Fitting a nanobody to a putative viral crossover junction endodeoxyribonuclease

This site on a putative crossover junction endodeoxyribonuclease from a prokaryotic dsDNA virus mixes greasy and charged groups across a helix, strands and loops. A binder has to cover the nonpolar side chains without stripping water from their charged neighbors and leaving them unpaired. All structures here are computed, and each effect on binding is a judgment from a predicted interface rather than a measurement.

Target sequence: MSKVLRIDCPVVVLIPRKTKEPKKFRVNLNYTNNAHYLEYNKAKKLFKDMVEQILKDTGQDHIKFTKPVDVTAKLYKQSRRRSDKHNFIAANTKFLYDALTELGVLIDDNDDYVKMEVLHETEVDKDNPRVSYVFTERDEV

Starting nanobody (VHH): EVQLVESGGGLVQAGESLRLSCAASGSTSIFFRAGWYRQPPGKQREGVAAIFYINFPVYAESVKGRFAISKANAKNTVYLQMNSLRPEDTAVYYCKVTFDGEEYWGQGTQVTVSS

Predicted structure:
């Protein structure tokens, strides 16, 4: 039985603040490597909450992988400006894998459970920047 | 007190379009997410599409490319444009809005697509 999860993930989250405008937290390595520890943890929790809601809103909250998966990822950029796709995808993937593991969708995100990872050619989508993932459960071979 | 007013359902032929709307009243806060679930005849309610406060839309695979979700923050309203409708899209469509950590459901709007 081959299970497939298809999920689009945002590249930003907004961290609420009591007396100020919400702070934009960019989910990329340049930003996450320089973020304050407390903001980083809050951003991961907000991202996980969004992932949980996205799974429900797309009819995929019943999917639980019980075997290893292969993963593809495709970055949709906001502009044609040259960008390091690994900068965006690596951080986004870390947030997503942590979220899916905590939600019980993945057993774990180590080499035993996440096998092949493929990065597709990037595309521009000015109005909907995102990382688009396909998780495919492996059949026994 | 948040209240959701849904509109835009009806009976159409396969291949036609409908536009659903869901207006929230009774709160000035911006919603965390708003979207639609649907309950086909004899089936469980399933997610269709949603849009998050960061203007991030998501879609069930069965409706991608055919449905488009959008919002008008000034009116606290979310819209679902449903194009190329199929008989399997027949369902009661429920607006669901998440607001200050609470979920709110609309009354449901019947959409019927005849072949």
């Amino acid at each position: 039985m081959s299970k497939v999860l298809r999920i689009d993930c945002p590249v930003v989250v907004l961290i609420p603040r009591k007396t100020k405008e919400p702070k934009k937290f960019r989910v990329n390595l340049n930003y996450t490597n320089n973020a304050h520890y407390l903001e980083y943890n809050k951003a991961k929790k907000l991202f996980k909450d969004m992932v949980e809601q996205i799974l429900k809103d797309t009819g995929q909250d019943h999917i639980k992988f019980t075997k290893p998966v292969d993963v593809t990822a495709k970055l949709y950029k906001q502009s044609r400006r040259r960008s390091d796709k690994h900068n965006f995808i690596a951080a986004n993937t870390k947030f997503l894998y942590d979220a899916l593991t905590e939600l019980g969708v993945l057993i774990d995100d180590n080499d035993d459970y996440v096998k092949m990872e493929v990065l597709h050619e990037t595309e521009v989508d000015k109005d909907n920047p995102r990382v688009s993932y396909v998780f495919t459960e492996r059949d026994e071979v | 007190e948040v209240q959701l007013v849904e509109s835009g359902g009806g009976l159409v032929q396969a291949g036609e379009s409908l536009r659903l709307s869901c207006a929230a009243s009774g709160s000035t806060s911006i919603f965390f997410r708003a979207g639609w679930y649907r309950q086909p005849p004899g089936k469980q309610r399933e997610g269709v599409a949603a849009i998050f406060y960061i203007n991030f839309p998501v879609y069930a695979e069965s409706v991608k490319g055919r449905f488009a979700i959008s919002k008008a923050n000034a009116k606290n309203t979310v819209y679902l444009q449903m194009n190329s409708l199929r008989p399997e899209d027949t369902a009661v469509y429920y607006c669901k809005v998440t607001f200050d950590g609470e979920e709110y459901w609309g009354q449901g709007t019947q959409v019927t697509v005849s072949s």

Residues are numbered sequentially along each chain, not by an antibody scheme. In the starting model, the binder's CDR2 lies across the target's helix (Met50, Gln53, Ile54, Asp57, Thr58) and reaches the strand and loop residues from Asp8 to Leu14. The binder's Arg33 forms a salt bridge with target Asp57, and its framework Tyr37 hydrogen-bonds to the same carboxylate. Each variant is built on the running best, initially this design, and compared with it.

Variant 1. F52Y and F56L, both in CDR2, greatly reduce predicted binding. In the running best, binder Phe52 rests on the target's Met50, Gln53 and Ile54, while binder Phe56 covers target Asp8, Cys9, Pro10 and Arg130. One swap adds a hydroxyl and the other trades a flat ring for a smaller, branched chain. The variant has no reliable placement, and the pair does not reveal which swap is responsible.

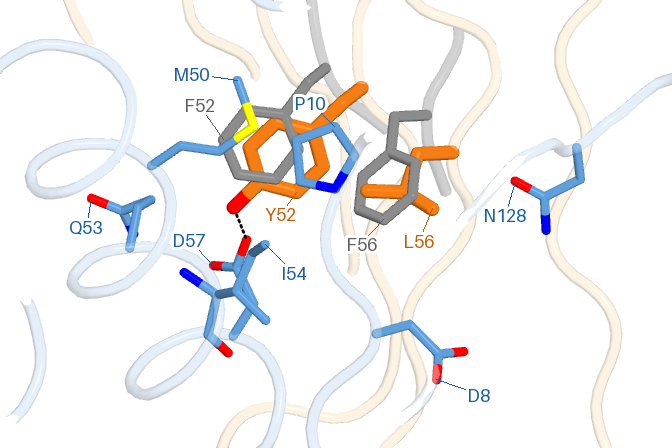
F52Y and F56L near target Asp8, Pro10, Met50, Gln53, Ile54 and Asp57, with old side chains gray, new ones orange and target residues blue. Dashes in these pictures mark polar contacts in a single prediction; the discussion ignores those that don't recur across predictions.

Variant 2. With Y53N in CDR2, predicted binding is essentially unchanged. Binder Tyr53 lies against target Leu14 and hydrogen-bonds to its backbone; Asn53 keeps only the packing. Elsewhere, target Asp57 loses the binder's Tyr37 and Ala50 but gains Val58, and binder Phe56 leaves target Arg130. A small polar residue seems tolerable here, but the starting design stays the running best.

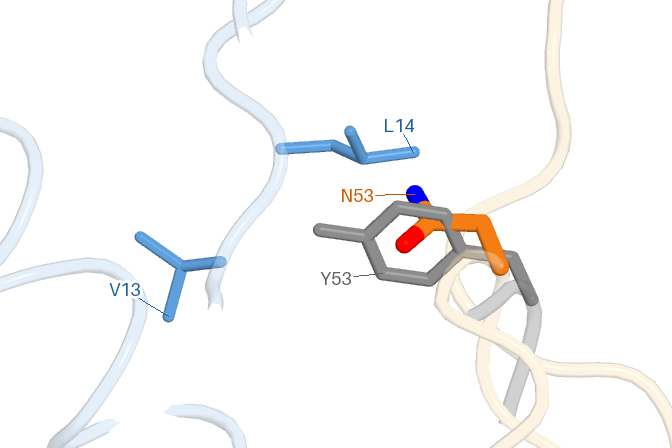
Y53N beside target Val13 and Leu14.

Variant 3. F32N in CDR1 reduces predicted binding. Binder Phe32 packs against target Met50, whereas Asn32 finds no lasting partner. A short amide probably has neither the reach nor the nonpolar surface to cover a methionine, and the swap is dropped.

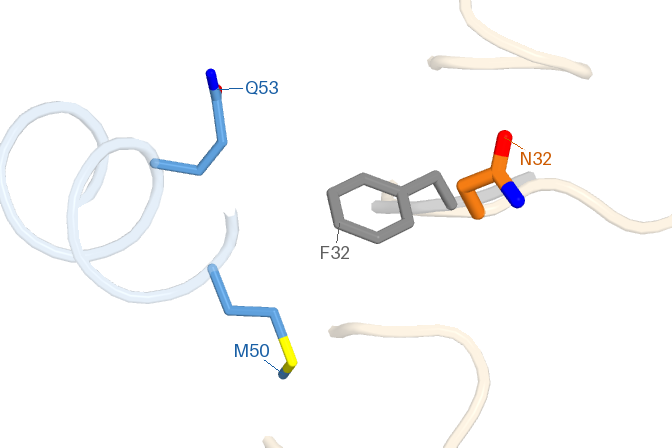
F32N with target Met50 and Gln53.

Variant 4. Predicted binding falls sharply with the CDR2 pair Y53F and V58I. The first removes the hydroxyl from the binder residue that bonds to the backbone of target Leu14. The second enlarges binder Val58, which sits against the target's Ile54 and Thr58. Crowding at the helix is plausible, but the model settles on no trustworthy pose and neither swap is isolated.

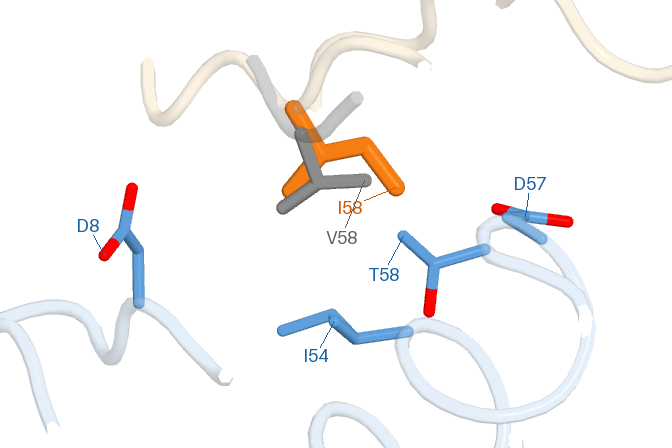
V58I among target Asp8, Ile54, Asp57 and Thr58.

Variant 5. Y53F together with F56D leaves predicted binding much reduced, with no dependable arrangement of the two chains. Besides losing the Tyr53 hydroxyl, the binder now has a carboxylate where its ring covered target Cys9 and Pro10. Lost packing and repulsion from target Asp8 could both contribute, though the pair cannot establish that.

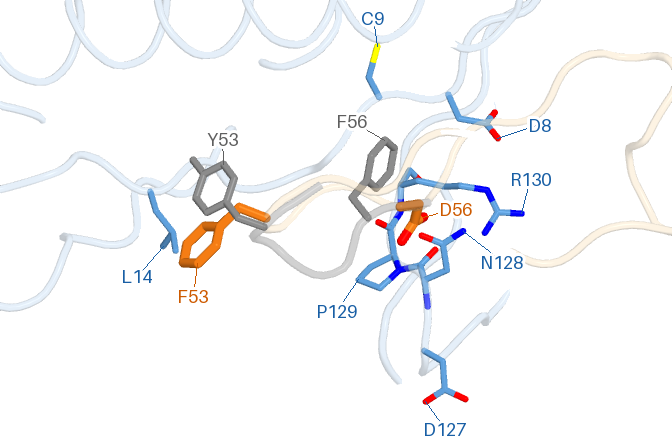
F56D and Y53F, laid onto the earlier design's pose, with target Asp8, Cys9, Leu14, Asn128 and Arg130.

Variant 6. F56Y and Y59H bring a large drop in predicted binding. In the running best, binder Phe56 packs closely on the target, while its CDR2 neighbor Tyr59 only grazes target Thr58. That makes position 56 the likelier cause, but the variant's placement is too uncertain to give new contacts.

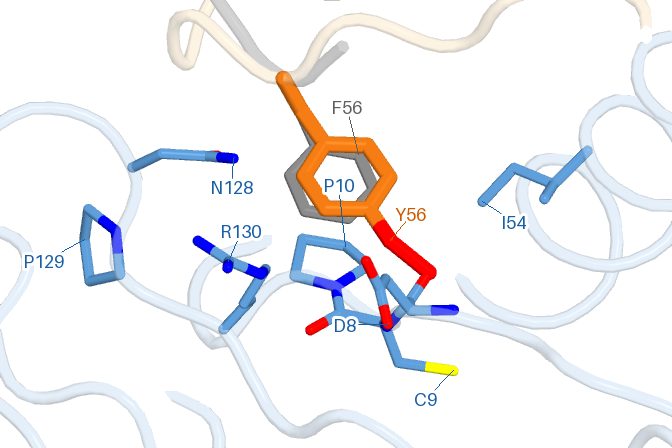
F56Y against target Asp8, Cys9, Pro10 and Arg130.

Variant 7. A50N alone, in CDR2, greatly reduces predicted binding. The methyl of binder Ala50 sits against target Asp57, which is already paired with the binder's Arg33 and Tyr37. Asparagine could in principle bond to a carboxylate, yet no convincing complex emerges. There is probably too little room for an amide among those partners.

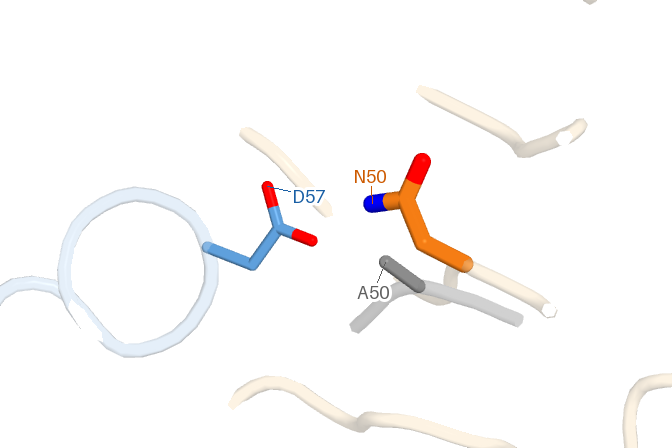
A50N next to target Asp57.

Variant 8. With F56Y by itself, predicted binding is again far lower and the pose is unresolved. One added hydroxyl is therefore enough to account for variant 6, leaving Y59H unjudged. The binder's ring seems to fit so closely against target Asp8, Cys9, Pro10 and Arg130 that an oxygen at its tip either clashes or is buried without a partner.

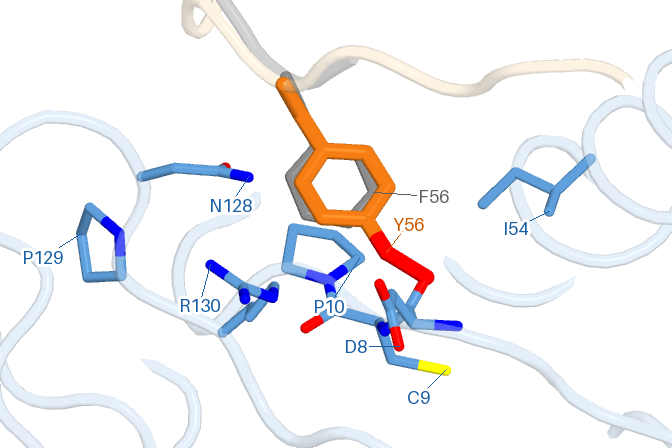
F56Y with target Asp8, Cys9, Pro10, Ile54 and Arg130.

Variant 9. Y53F paired with E103L in CDR3 reduces predicted binding. Binder Phe53 still lies on target Leu14 but has no backbone hydrogen bond, and Leu103 gives up the faint contact of Glu103 with target Gln53. The binder's Phe32 and Ile54 also come off target Met50. Since variant 2 loses the same hydrogen bond at no evident cost, that loss alone is a poor explanation.

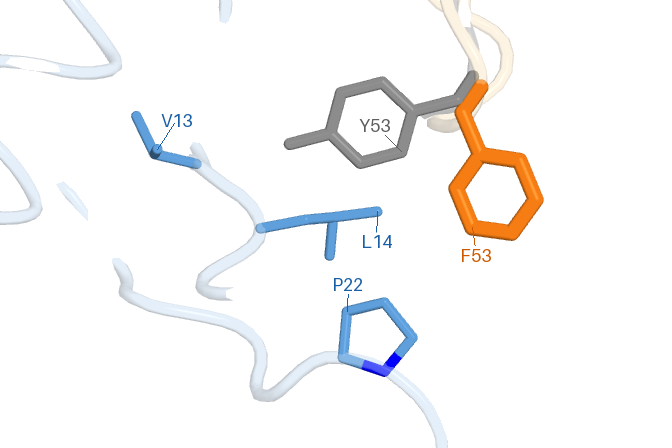
Y53F near target Val13, Leu14 and Pro22.

Variant 10. Under F52Q and Y59L, predicted binding is heavily reduced and no pose can be trusted. Glutamine replaces the binder ring covering the target's Met50, Gln53 and Ile54 with a flexible polar chain, while leucine replaces a residue that merely brushes target Thr58. Uncovering the helix is the more plausible cost, although the swaps are not separated.

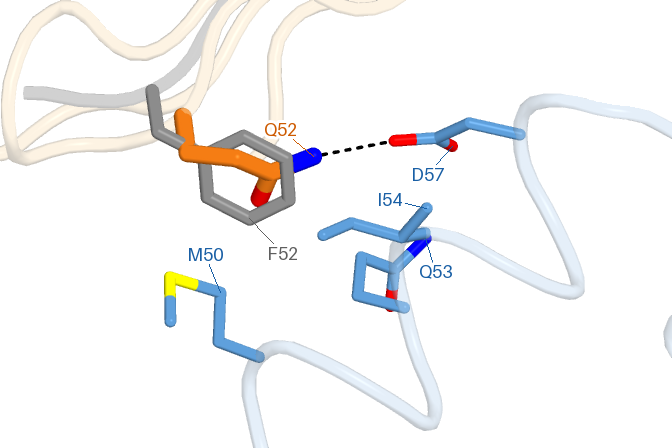
F52Q facing target Met50, Gln53, Ile54 and Asp57.

Variant 11. T28D in CDR1 and F52Y improve predicted binding. Binder Tyr52 keeps the old ring's packing and adds hydrogen bonds to target Asp57 and the backbone of target Gln53 and Ile54. Binder position 28 has no persistent contact before or after. Target Met50 exchanges binder Phe32 for Tyr53, and binder Ile54 leaves target Pro10 and Leu14. The well-paired hydroxyl is the likely source of the gain, though it is not isolated, and F56L now looks the likelier problem in variant 1. Both swaps enter the running best.

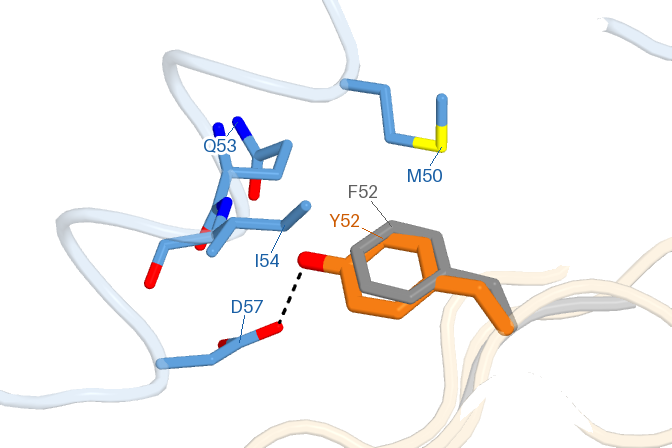
F52Y alongside target Met50, Gln53, Ile54 and Asp57.

Variant 12. Predicted binding improves with F31M in CDR1 and E103D. Neither new residue holds a steady contact; binder Phe31 had none, and Glu103 only skimmed target Gln53. Binder Tyr53, however, trades target Met50 and the Leu14 backbone bond for packing on Pro22 and a hydrogen bond to Glu21, while binder Ile54 regains target Leu14. The effect appears indirect, and the contacts do not show which swap drives it. Both are carried forward.

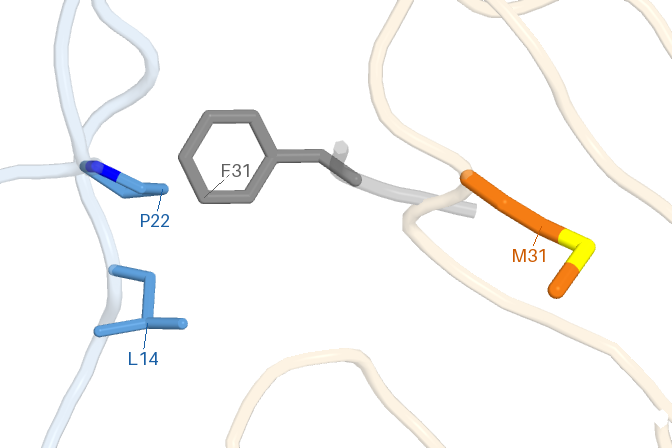
F31M with target Leu14 and Pro22.

Variant 13. Y53F and F56N cut predicted binding steeply, leaving no credible pose. Binder Phe53 lacks the hydroxyl needed for the bond to target Glu21, and Asn56 offers a small amide in place of the ring over target Cys9 and Pro10. Either loss could matter, and the running best stands.

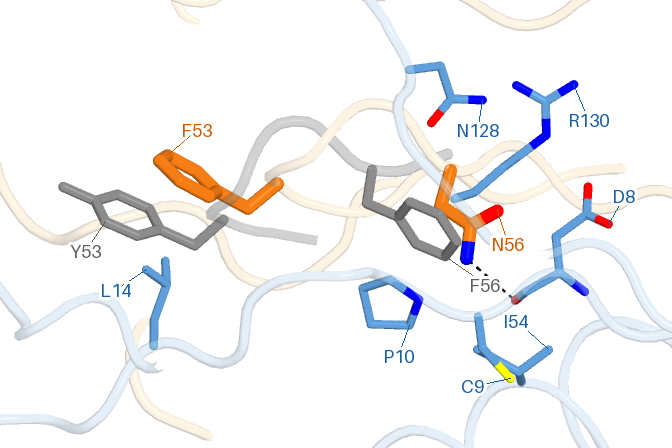
F56N and Y53F with target Asp8, Cys9, Pro10, Leu14 and Arg130.

Variant 14. F56M reduces predicted binding. Binder Met56 still packs on target Asp8, Cys9 and Pro10 but misses Arg130. Binder Tyr53 leaves target Glu21 and Pro22 for Met50 and the Leu14 backbone, and binder Phe32 also loses Pro22. A flexible nonpolar chain seems to fill only part of the ring's role, perhaps because arginine pairs better with an aromatic face. Phe56 stays.

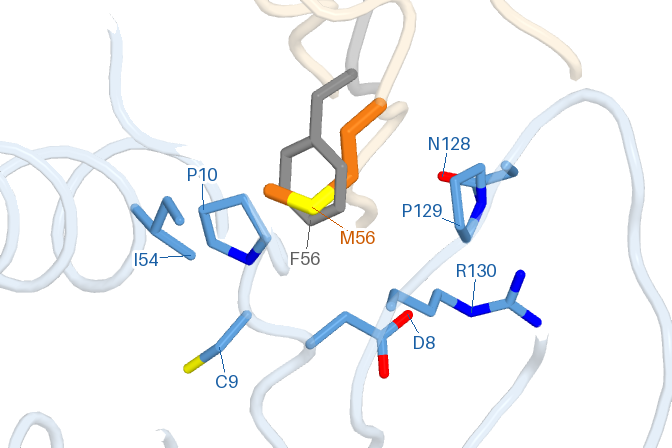
F56M near target Asp8, Cys9, Pro10 and Arg130.

Variant 15. With I30Q in CDR1 and V58Y, predicted binding is far weaker and the nanobody has no well-defined placement. Glutamine puts a polar group where binder Ile30 packs on target Pro22, and tyrosine puts a bulky ring where binder Val58 meets the target's Ile54 and Thr58. Tight space at position 58 would also fit variant 4, but both variants carry a second swap.

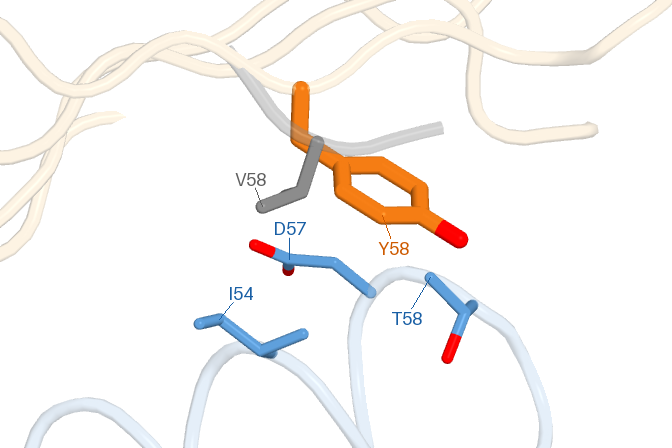
V58Y beside target Ile54, Asp57 and Thr58.

Variant 16. F32Y improves predicted binding. In the running best, binder Phe32 packs on target Pro16 and Pro22; Tyr32 keeps Pro22 and exchanges Pro16 for Leu14. No hydrogen bond appears for the hydroxyl, so the gain may come from a better-seated ring. This agrees with variant 3, where removing the ring is costly, and the swap is kept.

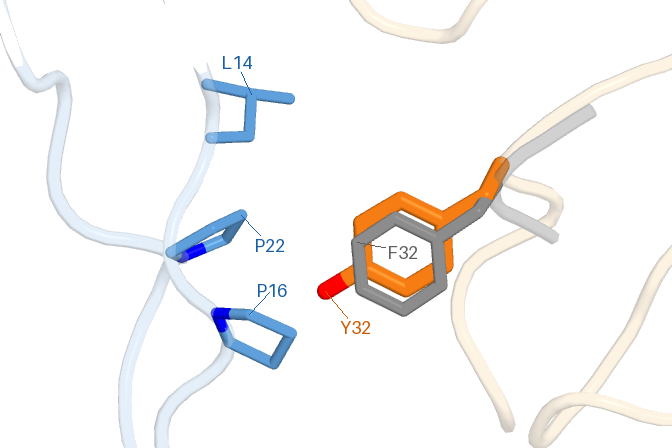
F32Y among target Leu14, Pro16 and Pro22.

Variant 16 is the best design overall, carrying T28D, F31M, F32Y, F52Y and E103D. Its modelled interface is confident, and predicted binding is greatly improved over the start.

Final nanobody: EVQLVESGGGLVQAGESLRLSCAASGSDSIMYRAGWYRQPPGKQREGVAAIYYINFPVYAESVKGRFAISKANAKNTVYLQMNSLRPEDTAVYYCKVTFDGEDYWGQGTQVTVSS

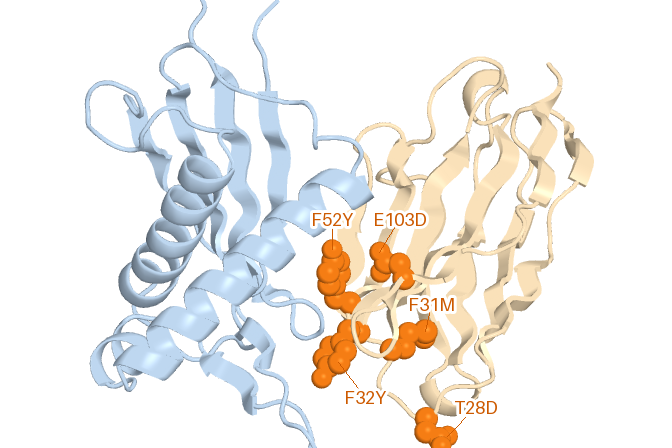
The whole final complex, with the target pale blue, the binder pale orange and the side chains that differ from the start as orange spheres.

At the target's helix, the predictions favor an aromatic residue at binder position 52, with tyrosine covering Met50 and Ile54 while bonding to Asp57 and the helix backbone. Target Asp57 is the polar center, also held by the binder's Arg33, Tyr37 and the backbone of Val48. Small side chains appear to suit this area: alanine at binder position 50 and, less certainly, valine at 58.

Over target Asp8, Cys9, Pro10 and Arg130, the predictions favor phenylalanine at binder position 56. Target Leu14 and Pro22 suit nonpolar and aromatic cover from the binder's Ile30, Tyr32, Tyr53 and Ile54, with Tyr53 also bonding to target Glu21. The binder's Asp28, Met31 and Asp103 accompany predicted gains without steady contacts, so their individual value is unknown.

The predictions argue against replacing binder Phe56, even with tyrosine or methionine, and against asparagine at positions 32 and 50. Larger residues at 58 and phenylalanine at 53 also fare poorly, though only in paired swaps. An added hydroxyl has to be judged by its surroundings: it is part of the best modelled interface at binder positions 32 and 52, and enough to disrupt the predicted complex at 56.